The target was the transcription regulator TrmB N-terminal domain-containing protein from Haladaptatus.

Target sequence: METMATVCGVHKAAFRVYLTVLDHPHSTRAEIAERLDRDQSTIGKQLQPLYDQDLVTRYPRTVTSSGVKYLHVAQPLAETTEWLQQKLDRWTDSVLAQLTQLHVT

Starting minibinder sequence: SKKDREKVFKQLLKWAEEIIREDRKDKKDTAVNELFLYIVLSPILRIFKKDKSFDKEEVESALKKIAKQAKNPRMKEIIKIFKKKIKN

Backbone model:
């Protein structure tokens, strides 16, 4: 059985991260991990598909201790909603096309 | 065909029910579940906008039935939005 995550190519756990960044923009990876009560390596893995789909972007900020931290910003919810709707619409059209082809054969 | 669109409609409703059940079991993903419910219901409007022969009251009744399964008031409101859009 196909799941919603399979249709859109992004798993539920990654969307949890997306919504956290949406609610708390300009968060570091450490701050995201703290809010979700997860380790940073897990958050890093879940951020990767969000970067790949442009659902989350990051940018550097120089900190006083001469290090660099990456801050995260999420794509606005309305645009993400439209992206998801388009993915599901594509799935629906594909299924309808497959069913029509079966009826012909 | 109408039979094919009905199969897709029933699959979308099945996914909506699964999302509602998961939300009732575990509240840690409530915001994601709300988003997914909104997305899963969206194609119903497009399908039935294209096929005016499909029974509008049957669709509204099915949405009312799944709304009763949700304990989350935001999920009930999401379903109400789609019921209103089908009426129009």
């Amino acid at each position: 059985m196909e799941t919603m995550a399979t249709v859109c190519g992004v798993h539920k756990a990654a969307f949890r991260v997306y919504l956290t960044v949406l609610d708390h923009p300009h968060s570091t990876r450490a701050e995201i991990a703290e809010r979700l009560d997860r380790d940073q390596s897990t958050i890093g893995k879940q951020l990767q598909p969000l970067y790949d789909q442009d659902l989350v972007t990051r940018y550097p900020r120089t900190v006083t201790s001469s290090g660099v931290k990456y801050l995260h910003v999420a794509q606005p919810l309305a645009e993400t909603t439209e992206w998801l709707q388009q993915k599901l619409d594509r799935w629906t059209d594909s299924v309808l096309a497959q069913l029509t082809q079966l009826h012909v054969t | 065909s109408k039979k094919d669109r009905e199969k897709v409609f029933k699959q979308l409703l099945k996914w909506a029910e699964e999302i509602i059940r998961e939300d009732r079991k575990d509240k840690k993903d409530t915001a994601v579940n709300e988003l997914f419910l909104y997305i899963v219901l969206s194609p119903i409007l497009r399908i039935f906008k294209k096929d005016k022969s499909f029974d509008k009251e049957e669709v509204e009744s099915a949405l009312k039935k799944i709304a009763k399964q949700a304990k989350n008031p935001r999920m009930k409101e999401i379903i109400k939005i789609f019921k209103k859009k089908i009426k129009n």

Every structure and outcome here reflects how a prediction model saw the interface, and none was measured in the lab.

## Variant 1: Asn33→His

The model suggested that Asn33→His, in the binder's second helix, did not appreciably affect recognition of the target. Histidine kept asparagine's hydrogen bond to target Lys12, so either polar side chain seemed able to serve. That lysine's salt bridge moved from binder Glu22 to Asp29. The starting design remained the reference, the best design so far and the basis for the next change.

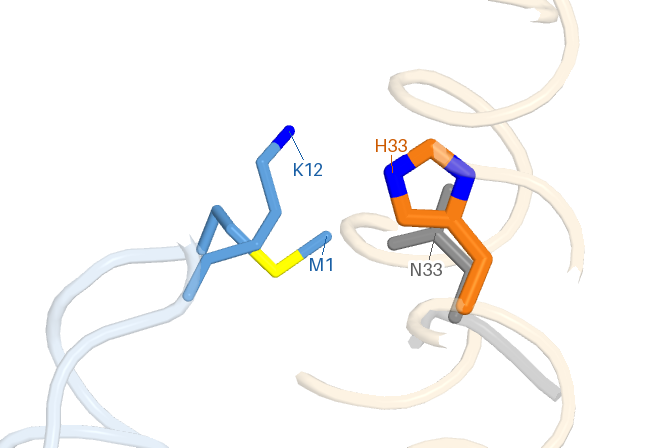
Asn33→His beside target Met1 and Lys12, with the old side chain gray, the new one orange and target residues blue. Throughout, dashed lines are the polar contacts of just the one model drawn; the description keeps to bonds found in a majority of the models.

## Variant 2: Glu22→Met and Val32→Lys

Glu22→Met with Val32→Lys, versus the reference: predicted binding was far weaker. The model could not place the binder reliably. Glu22, in the first helix, had formed a salt bridge with target Lys12, while Val32, in the second, had packed against target Lys12, Phe15, Arg16 and Leu19. Removing an acid and adding a base beside positive residues could both have hurt. Neither change was kept.

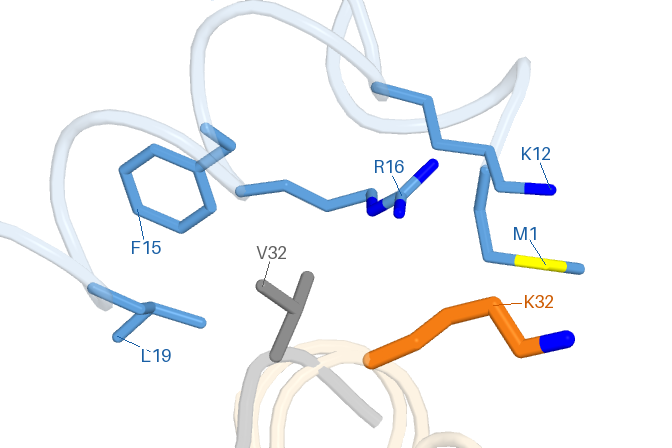
Val32→Lys with target Met1, Lys12, Phe15, Arg16 and Leu19.

## Variant 3: Asp26→Phe

Asp26→Phe was logged as worse than the reference in the prediction. Neither side chain made a lasting target contact from this position in the loop between the first two helices. Binder Val32 lost its packing against target Leu19, perhaps through a shift in the loop, but the contacts offered no direct explanation. Asp26 stayed.

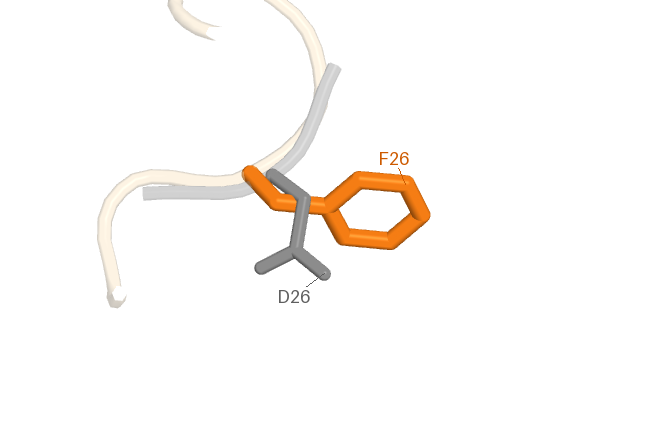
Asp26→Phe, with no target residue close enough to be drawn.

## Variant 4: Trp15→Met and Val32→Ile

Against the target, the form with Trp15→Met and Val32→Ile was predicted to perform better than the reference. In the first helix, Trp15 had packed against target Trp91; methionine kept that contact and also reached target Glu2, Thr3 and Met4. Ile32 covered the same patch as valine.

Binder Lys7, Val8 and Leu12 gained packing against target Leu99, Val95 and Trp91, respectively, while binder Tyr38 lost target Thr81 and binder Ser42 lost its hydrogen bond to target Gln85. Flexible methionine may have let the first helix settle closer, and isoleucine may have filled its site better, but neither was tried alone. This variant became the reference.

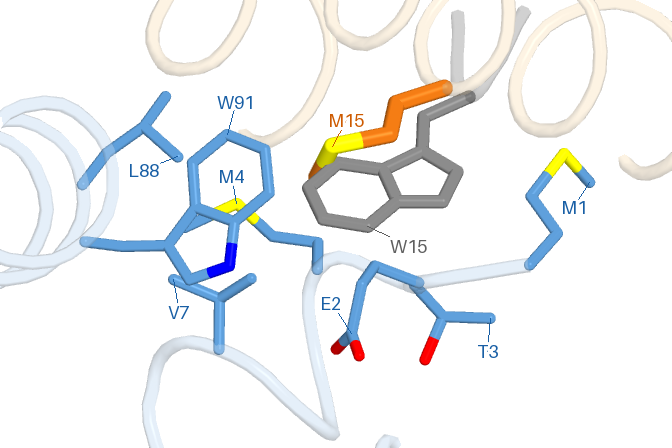
Trp15→Met with target Met1, Glu2, Thr3, Met4, Val7, Leu88 and Trp91.

## Variant 5: Lys7→Met and Phe36→Leu

Given Lys7→Met and Phe36→Leu, the binder was expected to bind the target far worse. No dependable arrangement of the complex emerged. Lys7 had rested on target Leu99, and Phe36, in the second helix, had packed against target Met4, Lys12 and Phe15. Leucine may have been a poor substitute for the broad aromatic ring, although the pairing left the cause open. Both changes were dropped.

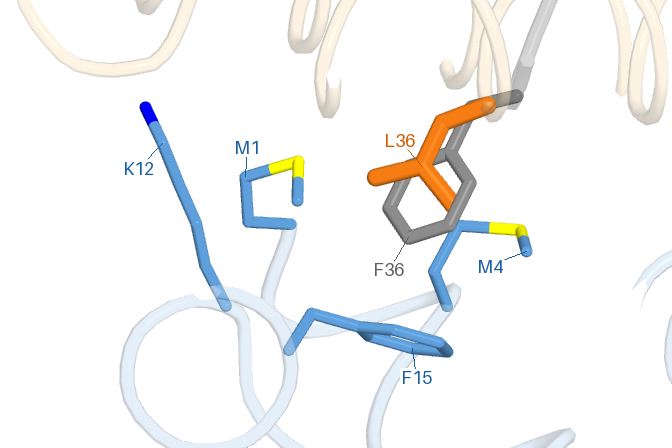
Phe36→Leu with target Met1, Met4, Lys12 and Phe15.

## Variant 6: Lys28→Arg and Asp29→Glu

The model suggested that the loop changes Lys28→Arg and Asp29→Glu severely hindered recognition of the target. The binder's position became uncertain. In the reference, Lys28 had sat near the like charge of target Arg16, and Asp29 had formed a salt bridge with that arginine. Both changes preserved charge, so side-chain length or shape probably mattered. The reference stood.

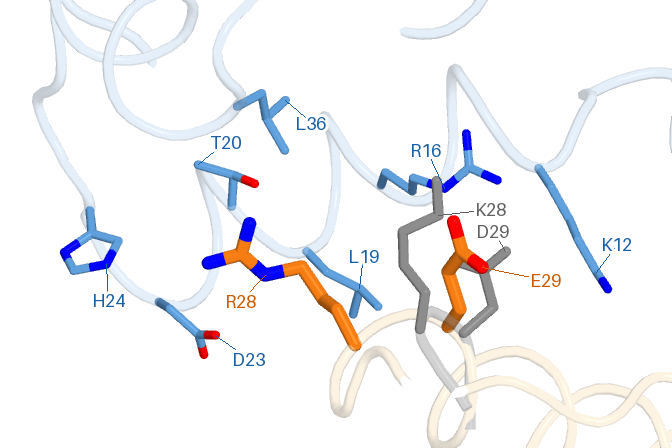
Lys28→Arg and Asp29→Glu laid onto the earlier design's pose, with target Lys12, Arg16, Leu19, Thr20, Asp23, His24 and Leu36.

## Variant 7: Leu12→Val and Lys28→Arg

Leu12→Val with Lys28→Arg, versus the reference: predicted binding was weaker. Binder Leu12, in the first helix, had packed against target Leu88 and Trp91, whereas the shorter valine only grazed Trp91. Arg28 lay near the positive charges of both target Arg16 and Arg38. Lost packing and added repulsion were each plausible causes, and neither change was kept.

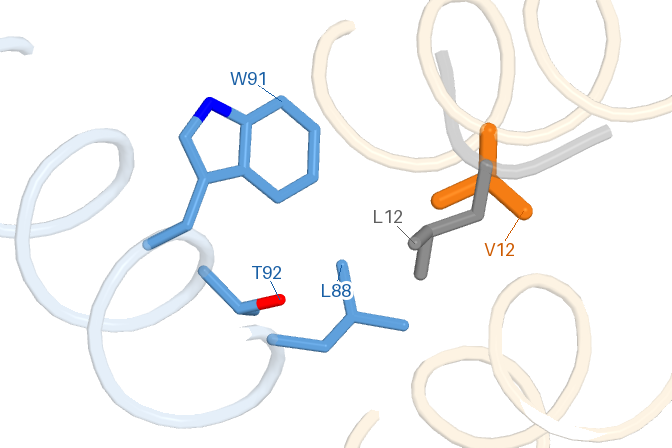
Leu12→Val with target Leu88, Trp91 and Thr92.

## Variant 8: Phe36→Ile

The entry for Phe36→Ile read far worse than the reference in predicted binding. The model found no trustworthy placement. This time the loss of the ring that had packed against target Met4, Lys12 and Phe15 was the only change. Together with the earlier leucine variant, it suggested that the site needed phenylalanine's size or flat face, beyond simple hydrophobicity. Phe36 was retained.

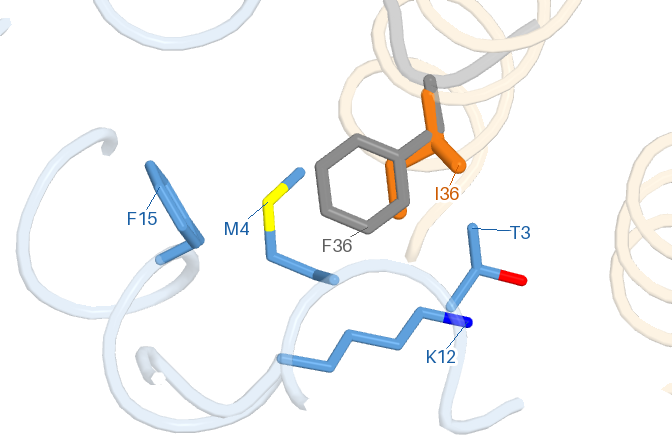
Phe36→Ile with target Thr3, Met4, Lys12 and Phe15.

## Variant 9: Asp29→Gln

Against the target, the Asp29→Gln form was predicted to perform far worse than the reference. Neutral glutamine still packed against target Arg16 but could not form the salt bridge. Binder Lys28 no longer sat near that arginine, yet this did not compensate. Since the variant carrying Glu29 had also fared badly, the loop may have needed aspartate's short reach as well as its charge. Asp29 stayed.

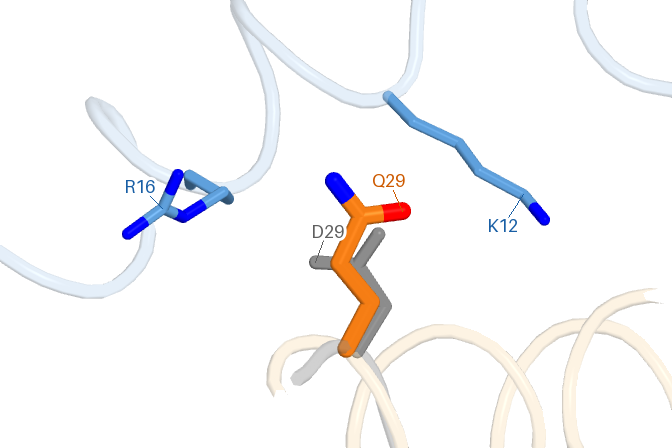
Asp29→Gln with target Lys12 and Arg16.

## Variant 10: Leu35→Met and Ile39→Lys

With Leu35→Met and Ile39→Lys in its second helix, the binder was expected to bind the target worse. Met35 kept leucine's contact with target Leu84 and added target Phe15 and Thr81. Lys39 kept target Leu84 and Gln85 and reached Thr81, but lost Leu88.

Elsewhere, binder Glu18 gained a hydrogen bond to target Thr3, while binder Leu12 lost target Leu88 and binder Phe36 lost target Lys12. A charge among the target's leucines may have outweighed the new contacts, though the changes were not separated. Both were discarded.

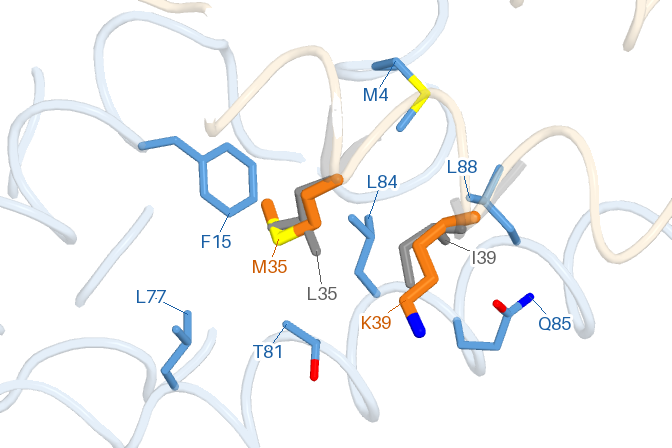
Ile39→Lys and Leu35→Met with target Met4, Phe15, Leu77, Thr81, Leu84, Gln85 and Leu88.

## Variant 11: Leu12→Gln

The model suggested that Leu12→Gln strongly hindered recognition of the target. It could not settle on a bound arrangement. Glutamine put a polar amide where leucine had met target Leu88 and Trp91, a surface that probably offered little in return for burying it. Taken with the valine variant, this pointed to a need for both hydrophobicity and reach. Leu12 was retained.

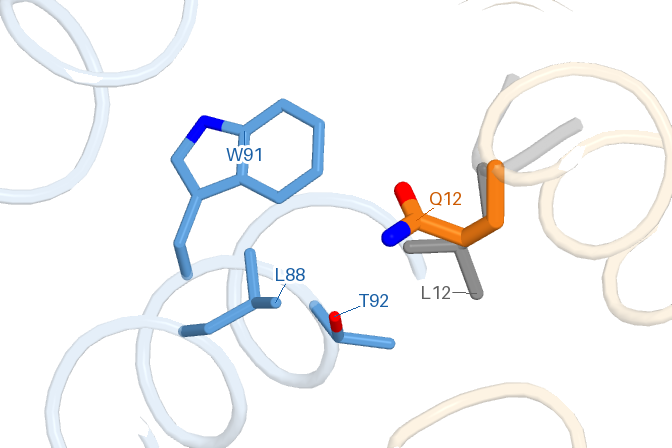
Leu12→Gln with target Leu88, Trp91 and Thr92.

## Variant 12: Arg5→Ala and Val40→Ile

Arg5→Ala with Val40→Ile, versus the reference: predicted binding was weaker. At the start of the first helix, both arginine and alanine merely brushed target Leu96. In the second helix, Ile40 packed against target Met4 and Leu88 just as valine had. Binder Leu35 lost target Leu84, possibly because the extra bulk nudged the helix, but the contacts explained little. The reference was unchanged.

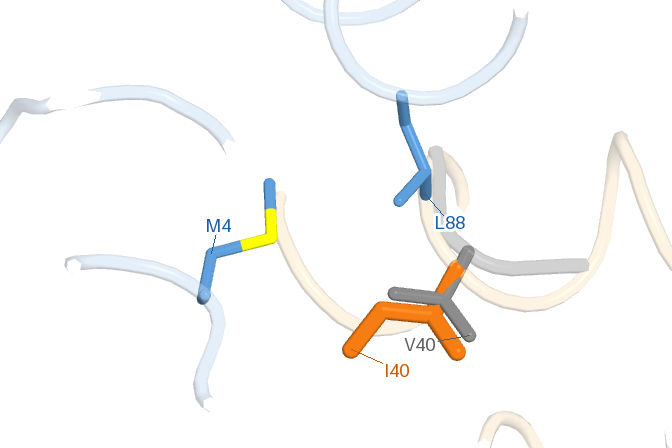
Val40→Ile with target Met4 and Leu88.

## Variant 13: Val8→Met and Lys28→Tyr

Val8→Met with Lys28→Tyr was logged as far worse than the reference in the prediction. In the first helix, Met8 kept valine's contacts with target Thr92, Val95 and Leu96. Tyr28 replaced a like-charge encounter with packing against target Arg16, Leu19, Thr20 and Leu36, and binder Asp26 and Lys27 gained salt bridges to target Arg16 and Asp23, respectively.

However, binder Asp4 lost its packing against target Leu99 and its hydrogen bond to His103, and binder Leu12 lost target Leu88. Either larger side chain might have tilted the first helix away. Neither was kept.

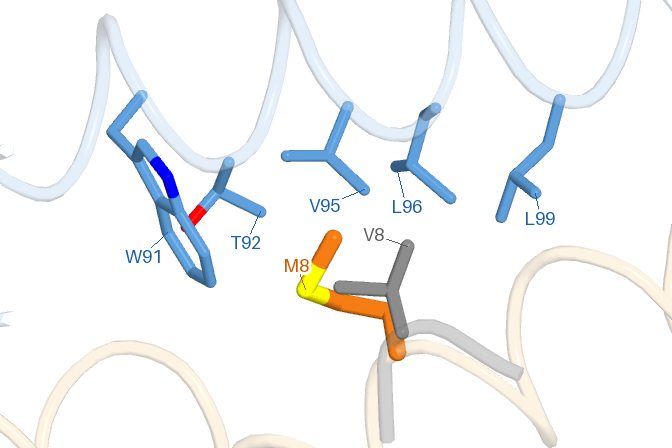
Val8→Met with target Trp91, Thr92, Val95, Leu96 and Leu99.

## Variant 14: Gln11→Asn and Arg46→Lys

Against the target, the form with Gln11→Asn and Arg46→Lys was predicted to perform far worse than the reference. Gln11, in the first helix, had packed against target Trp91, but asparagine held no stable contact. Arg46, in the second, had formed salt bridges with target Asp89 and Asp93 and a hydrogen bond to the Asp89 backbone; lysine scarcely reached Asp89. Shorter reach and the loss of arginine's branched hydrogen-bonding tip may both have contributed. The changes were dropped.

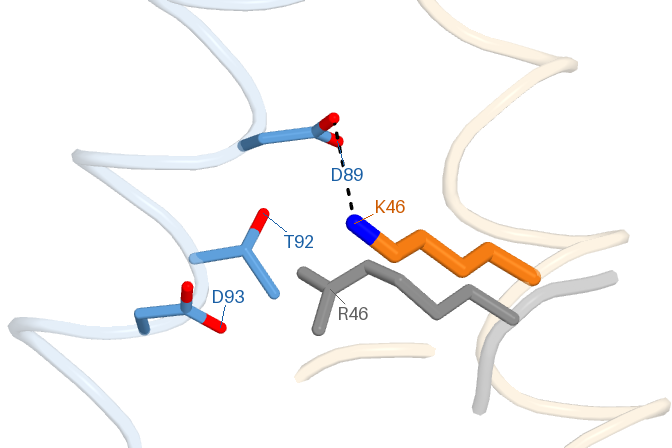
Arg46→Lys with target Asp89, Thr92 and Asp93.

## Variant 15: Pro43→Lys

Given Pro43→Lys, the binder was expected to bind the target far better. Proline, in the second helix, had packed against target Leu88. Lysine kept that contact, extended along target Asp89 and Thr92, and formed a salt bridge with Asp89. Its hydrocarbon stem and charged tip appeared well suited to this boundary between nonpolar and acidic surface, and removing proline may also have steadied the helix.

Binder Leu12 traded target Trp91 for Thr92, while binder Met15 lost target Glu2 and binder Val40 lost target Leu88. This variant became the reference.

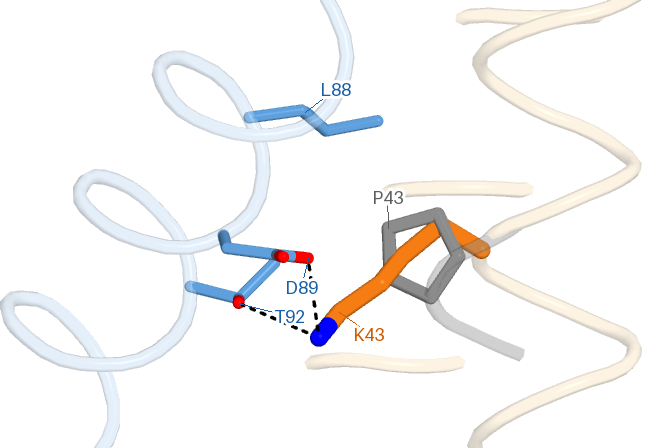
Pro43→Lys with target Leu88, Asp89 and Thr92.

## Variant 16: Asp4→Gln and Ile32→Trp

The model suggested that Asp4→Gln with Ile32→Trp greatly hindered recognition of the target. Gln4, in the first helix, exchanged packing against target Leu99 and a hydrogen bond to His103 for packing against Leu96 and a hydrogen bond to Thr100. Trp32 kept target Lys12 and Phe15 but left Arg16 and Leu19 for Met4 and Leu84.

Binder Phe36 lost target Lys12 and Phe15, suggesting that the large indole had crowded it out, though Gln4 may have shared the blame. Neither change was carried forward.

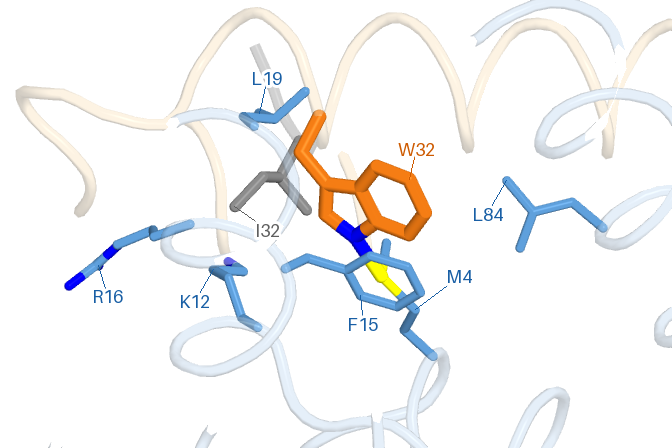
Ile32→Trp with target Met4, Lys12, Phe15, Arg16, Leu19 and Leu84.

## Variant 17: Lys7→Ile and Ile39→Thr

Lys7→Ile with Ile39→Thr, versus the reference: predicted binding was about equivalent. Ile7 packed against target Leu99 as lysine had. Thr39 lost target Thr81 but kept Leu84, Gln85 and Leu88, so a small, uncharged, branched residue seemed tolerable there. Binder Arg46 gained a hydrogen bond to target Gln85, while binder Lys28 and Lys43 lost packing against target Arg16 and Asp89, respectively. The reference stayed.

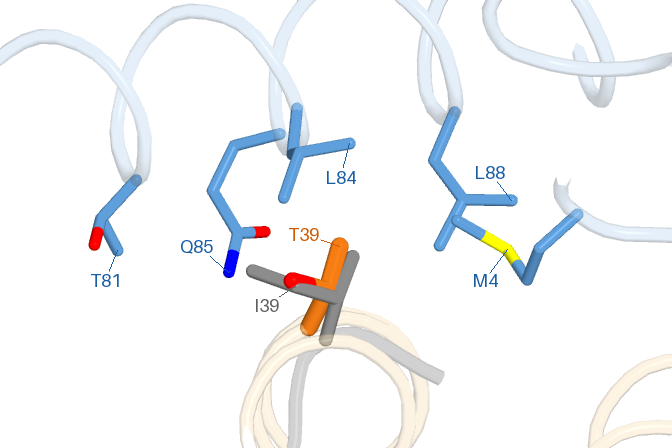
Ile39→Thr with target Met4, Thr81, Leu84, Gln85 and Leu88.

## Final design

The best design was variant 15, carrying Trp15→Met, Val32→Ile and Pro43→Lys. It was predicted to bind far better than the starting design, and the model was confident in its interface.

Final sequence: SKKDREKVFKQLLKMAEEIIREDRKDKKDTAINELFLYIVLSKILRIFKKDKSFDKEEVESALKKIAKQAKNPRMKEIIKIFKKKIKN

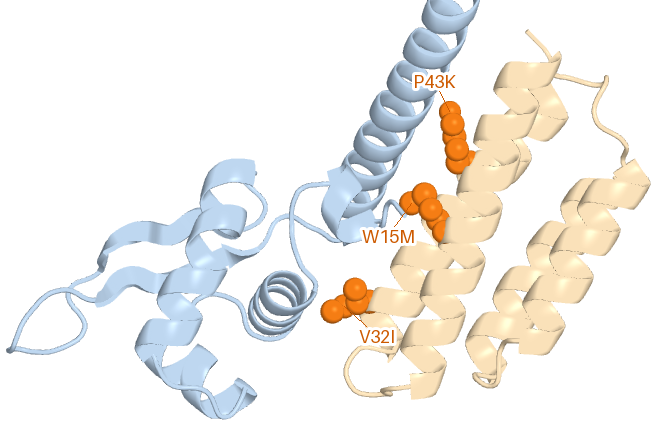
The whole final complex, with the target pale blue, the binder pale orange and side chains that differ from the start as orange spheres.

## What the predictions favored

The predictions favored a hydrophobic center on the binder. Aromatic Phe36 lay against target Met4, Lys12 and Phe15, and Leu12 against target Leu88. Flexible Met15 beside target Trp91 and medium-sized Ile32 over target Phe15 and Leu19 were favored as a pair. Binder Val8, Leu35, Ile39 and Val40 completed the nonpolar face, with some apparent latitude at position 39 and at the more peripheral positions 7 and 33.

Around that center, the predictions favored complementary charges of suitable length: binder Asp29 for target Arg16, Glu22 for target Lys12, and Lys43 and Arg46 for target Asp89. Binder Asp4 held the far end through a hydrogen bond to target His103.

The clearest changes to avoid were an aliphatic residue at binder position 36, a polar one at 12, a neutral amide at 29 and a return to proline at 43. Paired changes also argued, less directly, against lysine at 32 or 39, tryptophan at 32, and shorter side chains at 11 and 46. Even conservative swaps could be costly in the model, and new contacts did not pay off in the variants that loosened the packing of binder Leu12 or Phe36 without a better-matched residue such as Lys43.